# Fitting a nanobody to a bacterial glutaredoxin

The site on this bacterial glutaredoxin posed a mixed chemical problem. Leucines and a valine lay among charged aspartates and lysines, beside a strand whose backbone was open to hydrogen bonding. A binder had to cover the greasy side chains while giving nearby polar groups a partner or access to water.

The target sequence: MNSKKNIKIYTTNACGYCKKAKALLNLYDVSYQELIIKNDKDRDYMADLSGGKRTVPQIFIDNLNVGGYDDIYALHKDGKLKNLLI

The starting nanobody (VHH): EVQLVESGGGLVQPGGSLRLSCAASGGSSSLTLVGWFRQAPGKEREFVAAINTRLNERAYADSVKGRFTISADNSKNTAYLQMNSLKPEDTAVYYCAKLGYSSSGDWGQGTLVTVSS

A model of the two together, with the target as the first chain:
């Protein structure tokens, strides 16, 4: 896998949308860093990076917050997600 | 429905500059997450730059880093792509698109940028 992009996803354990988001990233065969939210401080940090959003998942491409699962799914359906990931 | 209209393309010599505009028309949606893409003849459309206007965060393709700057003016619902130090390989039709949950499905007509001596 030769992705040049720095992809990060913030998740929690037992998160259905997080699983869907990771599955979608895996469809494109890209590497990503999973950052698991374990406590309120982790969630506060994610929220600061996400414009106050506290829900998971949150996806970042080269430090650009592109949103959660619904956002990357819309990009996928529109044929734009590949261009952002690769 | 919100429509995005690209403008500002043209013919420019290598080393020159152009500023592209991406204006929203119709609807009342703000431009939260906007991207620029380009397609050269015979090639696949590729990502150029994106901006998250709420967070003032930007991302660029490696091929344009240091030469292109994406920006936005939320009061005008317009995003811009400042292209400096242009090269012949930057020749393409440039498209903007609203990204994320409210992204539109269809590409606009784009604006042609030709870099040739």
């Amino acid at each position: 896998m030769n992705s040049k992009k720095n992809i990060k996803i913030y998740t929690t354990n037992a998160c259905g949308y997080c699983k869907k988001a990771k599955a979608l990233l895996n469809l494109y065969d890209v590497s990503y860093q999973e950052l698991i939210i374990k406590n309120d401080k982790d969630r506060d940090y994610m929220a600061d990076l996400s414009g106050g959003k506290r829900t998971v998942p949150q996806i970042f491409i080269d430090n650009l917050n592109v949103g959660g699962y619904d956002d990357i799914y819309a990009l996928h359906k529109d044929g734009k997600l590949k261009n952002l990931l690769i | 429905e919100v429509q995005l209209v690209e403008s500002g393309g043209g013919l420019v010599q290598p080393g020159g500059s152009l500023r592209l505009s991406c204006a929203a028309s119709g609807g009342s949606s703000s431009l939260t997450l906007v991207g620029w893409f380009r397609q050269a003849p015979g090639k696949e459309r590729e990502f150029v730059a994106a901006i998250n206007t709420r967070l003032n965060e930007r991302a660029y393709a490696d091929s344009v880093k240091g030469r292109f700057t994406i920006s936005a003016d939320n009061s005008k619902n317009t995003a811009y792509l400042q292209m400096n130090s242009l090269k012949p390989e930057d020749t393409a039709v440039y498209y903007c698109a609203k990204l994320g949950y409210s992204s539109s499905g269809d590409w606009g007509q784009g604006t042609l940028v030709t870099v040739s001596s």

All structures and binding outcomes here were computed predictions, and none was measured. Residues are numbered sequentially along each chain, without an antibody numbering scheme. Each step made one or more swaps in the baseline, the best nanobody up to that point. Swapped residues always belong to the binder, whose three binding loops are CDR1, CDR2 and CDR3.

## The edges of CDR3 and CDR2

The first step put threonine in place of Ser103, a CDR3 residue that hydrogen-bonded to the target's Asp78. The swap left predicted binding essentially unchanged, and serine stayed. Threonine only grazed Asp78, which suggested that the hydrogen bond had been worth little.

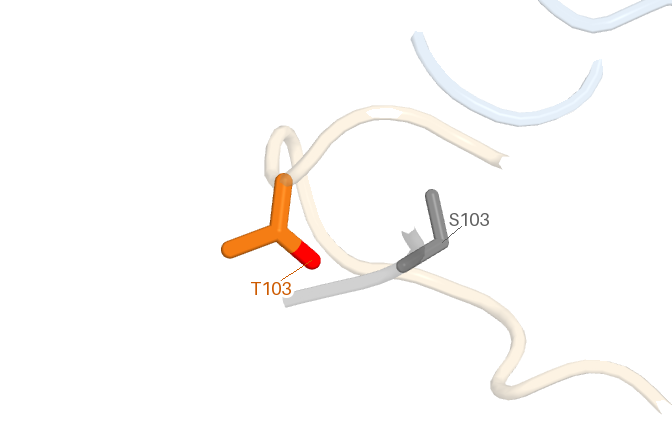
Threonine in place of Ser103, with the old binder laid onto the new pose, the old side chain gray and the new one orange; target residues, blue in close-ups, are too distant to be drawn here. Dashes in these pictures mark polar contacts in a single prediction; the text goes by what most predictions agree on, which may be fewer bonds.

Next came alanine in place of Leu55, in CDR2, where the leucine rested against the target's Ser50 and Gly51. In this variant the modelled interaction was greatly strengthened, and it became the baseline. Ala55 still touched Ser50, while the binder's Arg54 now lay against Gly51. The smaller side chain probably let the loop settle more comfortably on a surface with little room for leucine.

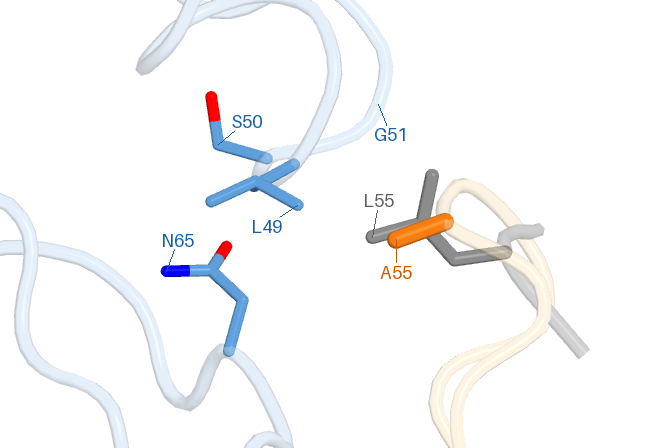
Alanine in place of Leu55, beside the target's Leu49, Ser50, Gly51 and Asn65.

Serine in place of Arg58 shortened a side chain that only brushed the target's Asp62 and Leu64. The prediction was no real change from the baseline, so arginine remained. Serine made the same glancing contacts, consistent with a position on the fringe of the interface.

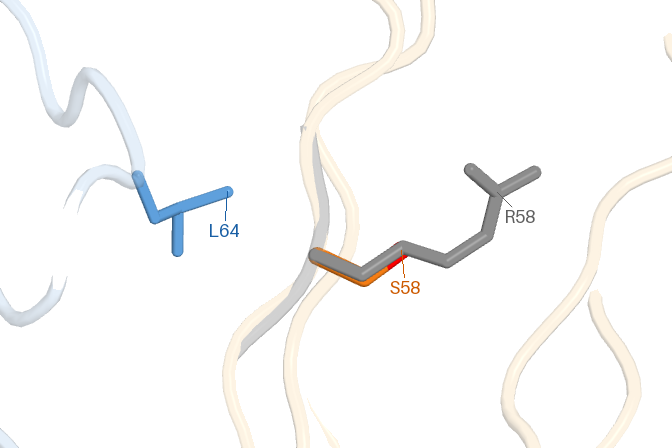
Serine in place of Arg58, near the target's Leu64.

## Around the target's leucines

Threonine in place of Gly100 added a side chain where CDR3 skimmed the target's Asp71, Ala74 and Leu75. This rendered the nanobody a less potent binder in the model, and it was dropped. Thr100 found no consistent partner, and the binder's Ser104 lost its backbone hydrogen bond to the target's Lys80. The added bulk may have shifted the loop.

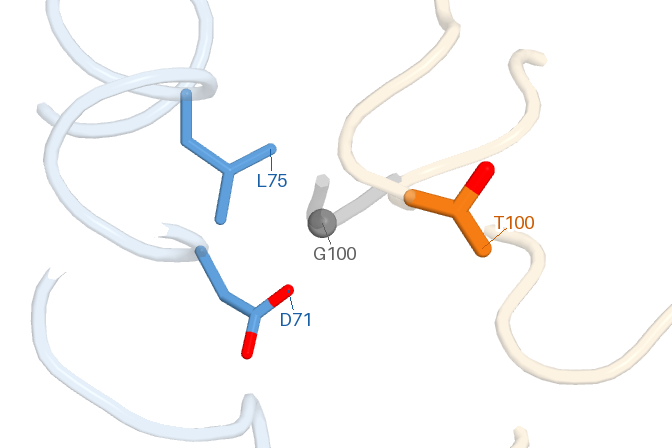
Threonine in place of Gly100, with the target's Asp71 and Leu75.

The following step tried phenylalanine in place of Ala59, whose methyl group sat against the target's Leu64. With the ring introduced, predicted affinity fell sharply, and alanine was retained. The variant could not be placed reliably on the target, so crowding by the much larger side chain was only a plausible explanation.

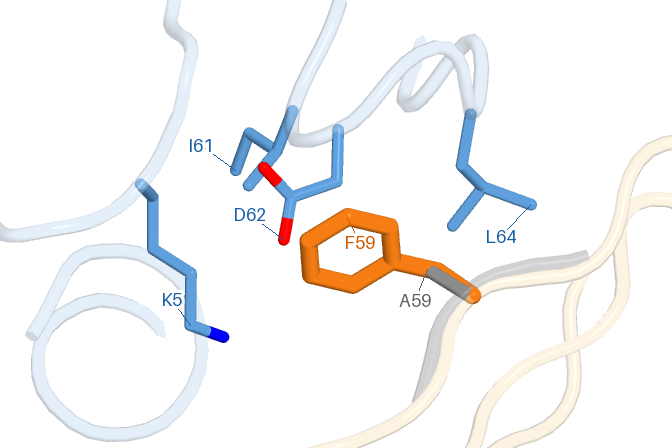
Phenylalanine in place of Ala59, laid onto the earlier design's pose near the target's Lys5, Ile61, Asp62 and Leu64.

In CDR1, isoleucine in place of Leu33 reshaped a side chain that leaned on the target's Val66. This variant was expected to bind far more weakly than the baseline and was set aside. No dependable binding arrangement emerged. The two residues are equal in size and similarly greasy, so the likely difficulty was shape: isoleucine branches closer to the backbone.

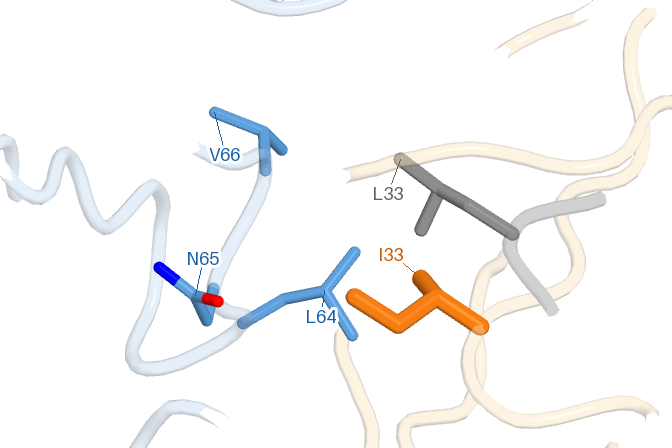
Isoleucine in place of Leu33, with the target's Leu64, Asn65 and Val66.

Alanine in place of Gly100 returned to the spot that lightly touched the target's Asp71, Ala74 and Leu75. The swap weakened computed binding and was not kept. Only a faint contact with Asp71 survived. Since both alanine and threonine had fared worse, the loop probably relied on glycine's small size or its unusual backbone freedom.

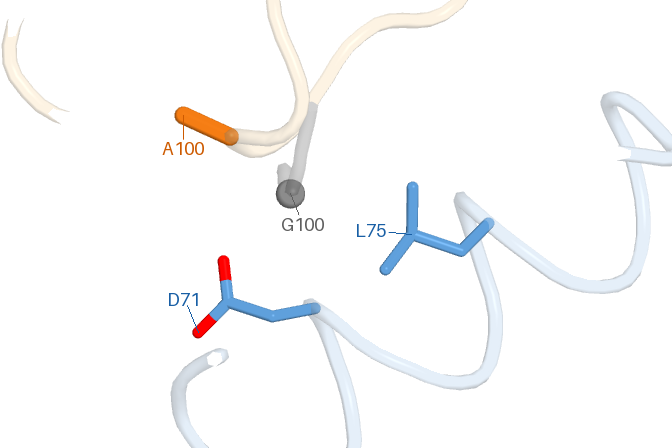
Alanine in place of Gly100, next to the target's Asp71 and Leu75.

Then came lysine in place of Leu99, a CDR3 residue nestled against the target's Leu75 and Leu84. In this variant the predicted interaction was severely weakened, and leucine stayed. The model gave no trustworthy pose to inspect. A charged group is costly to strip of water, and the target's leucines would presumably have offered nothing in return.

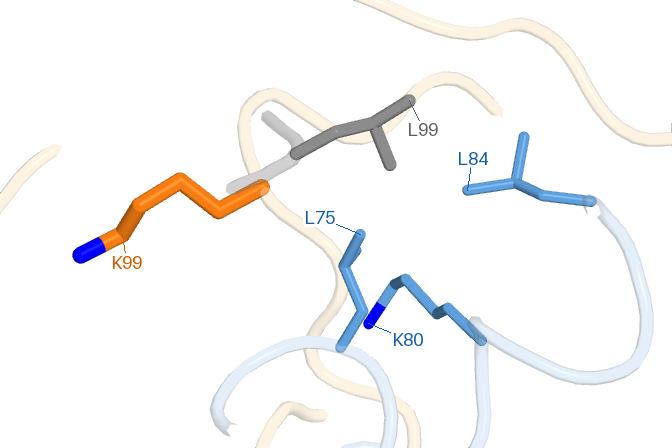
Lysine in place of Leu99, laid onto the earlier design's pose beside the target's Leu75, Lys80 and Leu84.

One step combined threonine in place of Leu99, leucine in place of Tyr101 and alanine in place of Gly105. On the target, Leu99 had contacted Leu75 and Leu84, Tyr101 had bonded through its backbone to Asp71, and Gly105 had grazed Asp78 and Lys80. The prediction was a large regression from the baseline, and all three were discarded. No reliable complex was found. Losing greasy contact at position 99 may have contributed, but the swaps could not be judged separately.

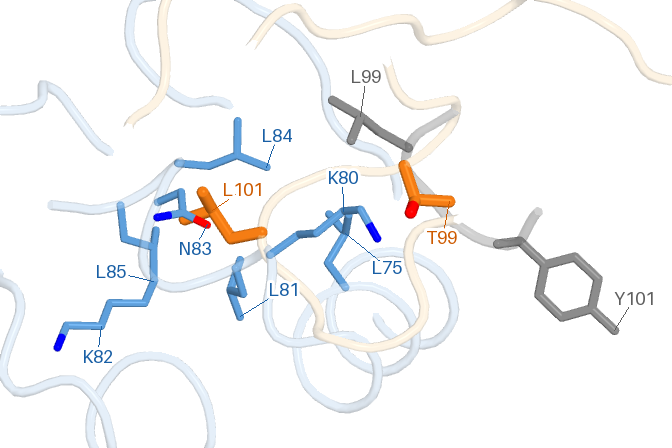
Leucine in place of Tyr101 and threonine in place of Leu99, laid onto the earlier design's pose, with target residues including Leu75, Lys80 and Leu84.

## The acidic helix and the strand backbone

Lysine in place of Tyr101 changed a residue whose backbone hydrogen-bonded to the target's Asp71. It rendered the binder more potent in the prediction and joined the baseline. Lys101 kept that bond and also lay against the target's Asp70 and Asp71. A flexible, positive side chain plausibly suited this acidic patch, although no salt bridge appeared.

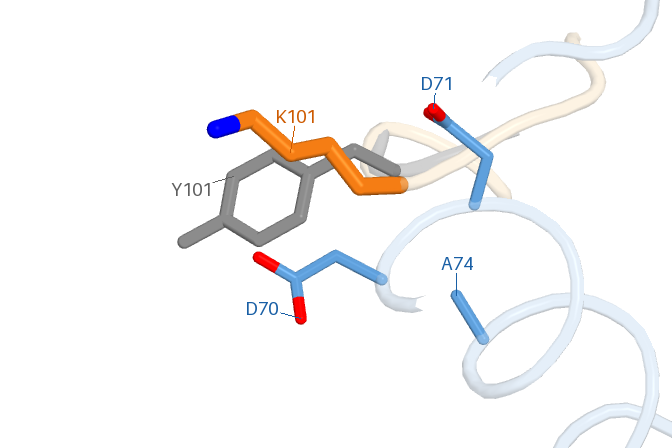
Lysine in place of Tyr101, with the target's Asp70, Asp71 and Ala74.

The next step brought aspartate in place of Ser28, asparagine in place of Glu57 and proline in place of Ser104. Ser28 had no regular partner, Glu57 touched the target's Leu64 and bonded to its Asn65 backbone, and Ser104's backbone bonded to the target's Lys80. With these introduced, computed affinity rose, and all three were carried forward.

Asn57 hydrogen-bonded to the target's backbone at Leu49, Asn63 and Asn65, and rested on Asn63 and Leu64. Neither Asp28 nor Pro104 made lasting contact. Elsewhere, the binder's Phe47 gained contact with the target's Asn83, while its Asn52 and Leu99 drew away from the target's Leu64 and Leu84, respectively. An amide can both donate and accept hydrogen bonds, which made Asn57 an attractive explanation, but no variant isolated it.

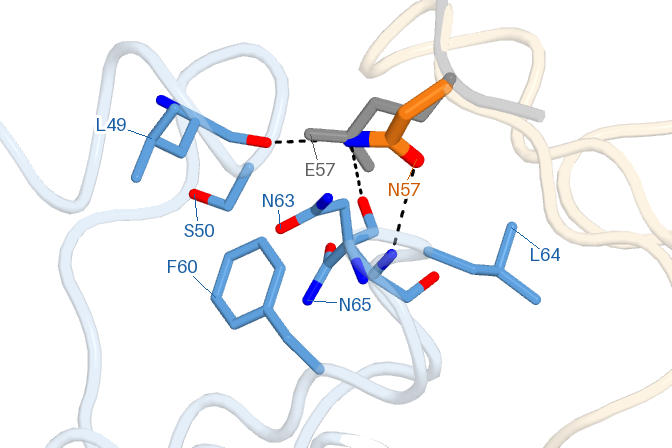
Asparagine in place of Glu57, among target residues including Leu49, Asn63, Leu64 and Asn65.

## Across the CDR2 and CDR3 contacts

Methionine in place of Leu99 offered an unbranched side chain where leucine met the target's Leu75. The variant was expected to bind on par with the baseline, which stayed as it was. Met99 kept the Leu75 contact, though the binder's Ser103 lost its bond to the target's Asp78. A flexible, greasy residue seemed an adequate substitute.

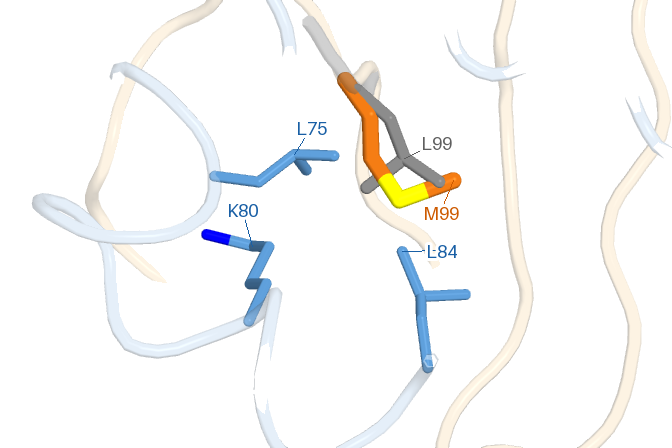
Methionine in place of Leu99, with the target's Leu75, Lys80 and Leu84.

Serine in place of Asn57, asparagine in place of Arg58 and phenylalanine in place of Gly105 were tried together. Asn57 had held the target's backbone at Leu49, Asn63 and Asn65, Arg58 had brushed its Asp62 and Leu64, and Gly105 now had a backbone bond to its Lys80. The combination greatly weakened predicted binding and was rejected.

Ser57 kept the bonds to Asn63 and Asn65 but missed Leu49, Asn58 stayed peripheral, and Phe105 lost the Lys80 bond. The binder's Ala55 picked up contact with the target's Asn65. Either missing bond could have mattered, as could the bulk of the new ring.

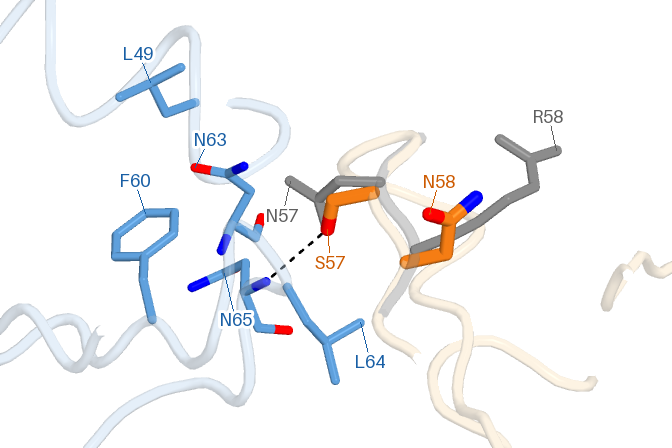
Serine in place of Asn57 and asparagine in place of Arg58, near the target's Leu49, Phe60, Asn63, Leu64 and Asn65.

Another step put valine in place of Arg58, phenylalanine in place of Leu99 and arginine in place of Lys101. On the target, the old residues had respectively skimmed Asp62 and Leu64, touched Leu75, and engaged Asp70 and Asp71. In this variant the modelled interaction was weakened, so the baseline stood.

Val58 remained marginal, and Phe99 reached both Leu75 and Leu84 of the target. Arg101 kept Asp70 but lost Asp71, backbone bond included, and the binder's Phe47 left the target's Asn83. Those losses may have outweighed the extra greasy contact, though no single swap could be blamed.

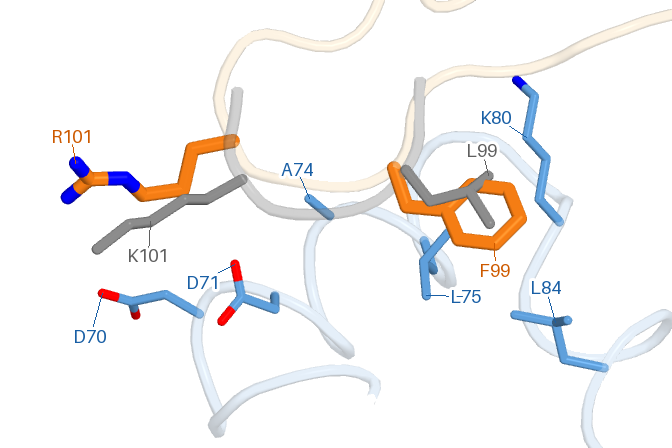
Arginine in place of Lys101 and phenylalanine in place of Leu99, with target residues including Asp70, Asp71, Leu75 and Leu84.

Leucine in place of Ala55 restored the original residue where alanine touched the target's Ser50. The computed result was a steep regression from the baseline, and alanine stayed. Leu55 contacted the target's Ser50 and Asn65, but the binder's Asn57 lost its bonds to the Leu49 and Asn65 backbone, and its Arg54 parted from the target's Lys53. As the opposite swap had suggested, bulk here seemed to hold neighbouring residues away from their partners.

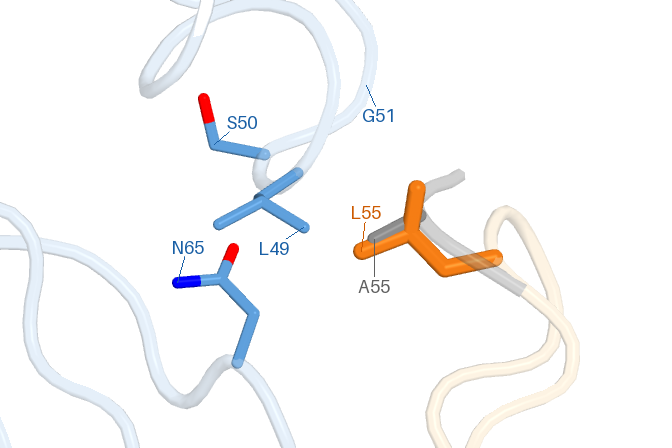
Leucine in place of Ala55, beside the target's Leu49, Ser50, Gly51 and Asn65.

Glycine in place of Ser103 removed the hydroxyl that bonded to the target's Asp78. It made the binder neither more nor less potent in the model and was not adopted. Gly103 had only a faint contact with Asp78. As with threonine, the bond appeared dispensable, perhaps because water could serve the aspartate equally well.

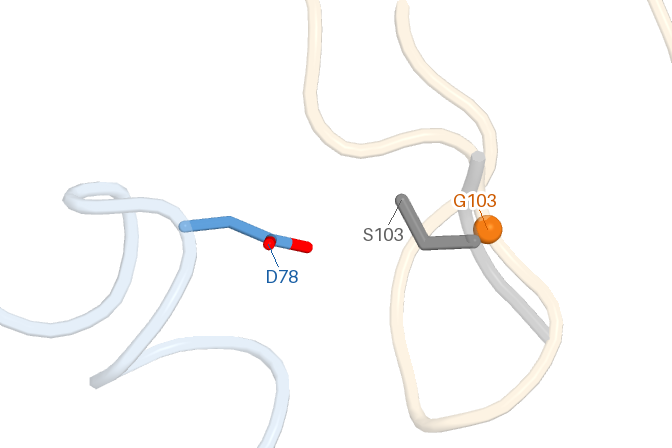
Glycine in place of Ser103, near the target's Asp78.

Glutamate in place of Arg54 came with leucine in place of Arg58 and valine in place of Leu99. Arg54 had lain against the target's Gly51 and similarly charged Lys53, Arg58 had grazed its Asp62 and Leu64, and Leu99 had touched its Leu75. With these swaps introduced, predicted affinity fell, and none was kept.

Glu54 formed a salt bridge with Lys53, while Leu58 and Val99 kept their predecessors' partners. The contacts did not readily explain the decline, but a new charge pair evidently did not guarantee a better design.

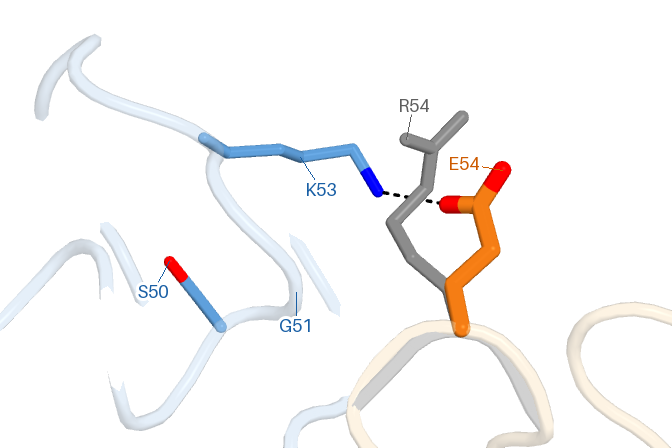
Glutamate in place of Arg54, with the target's Ser50, Gly51 and Lys53.

Isoleucine in place of Leu99 moved the branch point of the side chain resting on the target's Leu75. This variant was expected to bind more weakly than the baseline, and leucine remained. Ile99 still touched Leu75, so the contacts gave no clear cause. Because methionine had been tolerated, branching next to the backbone may have been the drawback, a feature shared by the threonine and valine tried in combinations.

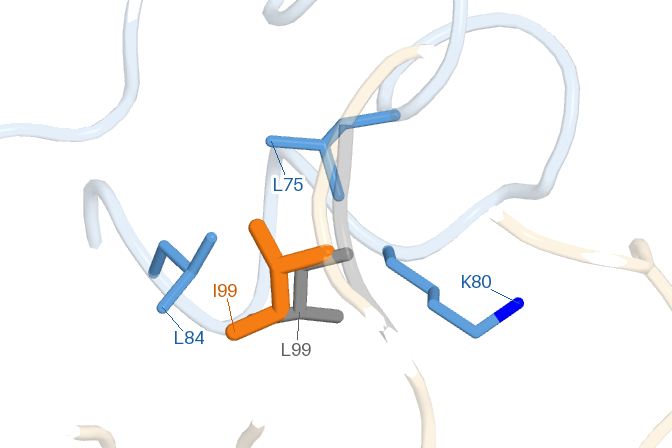
Isoleucine in place of Leu99, with the target's Leu75, Lys80 and Leu84.

## The interface as a whole

The best design carried aspartate in place of Ser28, alanine in place of Leu55, asparagine in place of Glu57, lysine in place of Tyr101 and proline in place of Ser104. It was predicted to bind far better than the starting nanobody, and its interface was modelled with confidence.

Its sequence: EVQLVESGGGLVQPGGSLRLSCAASGGDSSLTLVGWFRQAPGKEREFVAAINTRANNRAYADSVKGRFTISADNSKNTAYLQMNSLKPEDTAVYYCAKLGKSSPGDWGQGTLVTVSS

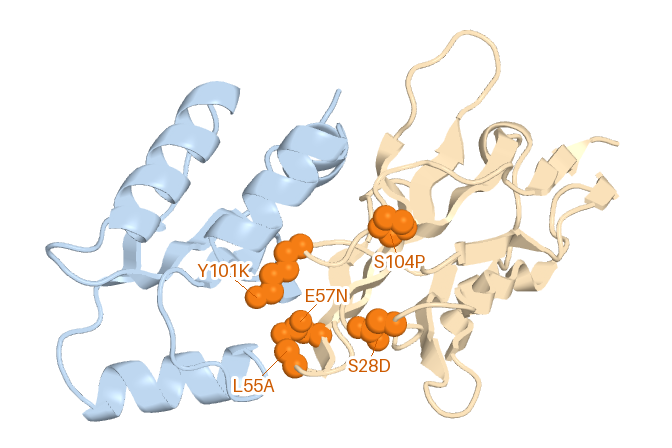
The whole final complex, with the target pale blue, the binder pale orange and the side chains that differ from the start as orange spheres.

The predictions favored a greasy centre of closely fitting side chains. The binder's Leu33 and Ala59 met the target's Leu64, with Leu33 also covering Val66, and leucine or methionine at 99 suited the target's Leu75. The binder's Phe37, Arg45, Phe47, Ala97 and Trp107 covered the target's Lys80, Asn83 and Leu84, although they were never varied.

Around that centre, the predictions favored a binder with a small alanine at 55, glycine at 100 and lysine at 101 beside the target's aspartates. Asn57 reaching the target's backbone and Gly105 bonding to its Lys80 also belonged to the preferred design, but both positions were tested only in combinations. Binder positions 58 and 103 tolerated the single swaps tried.

The predictions argued against bulk at binder positions 55 and 59, added side chains at 100, a positive charge at 99, and branching next to the backbone at 33 or 99. At those last two positions, even the small change in shape from leucine to isoleucine weakened modelled binding.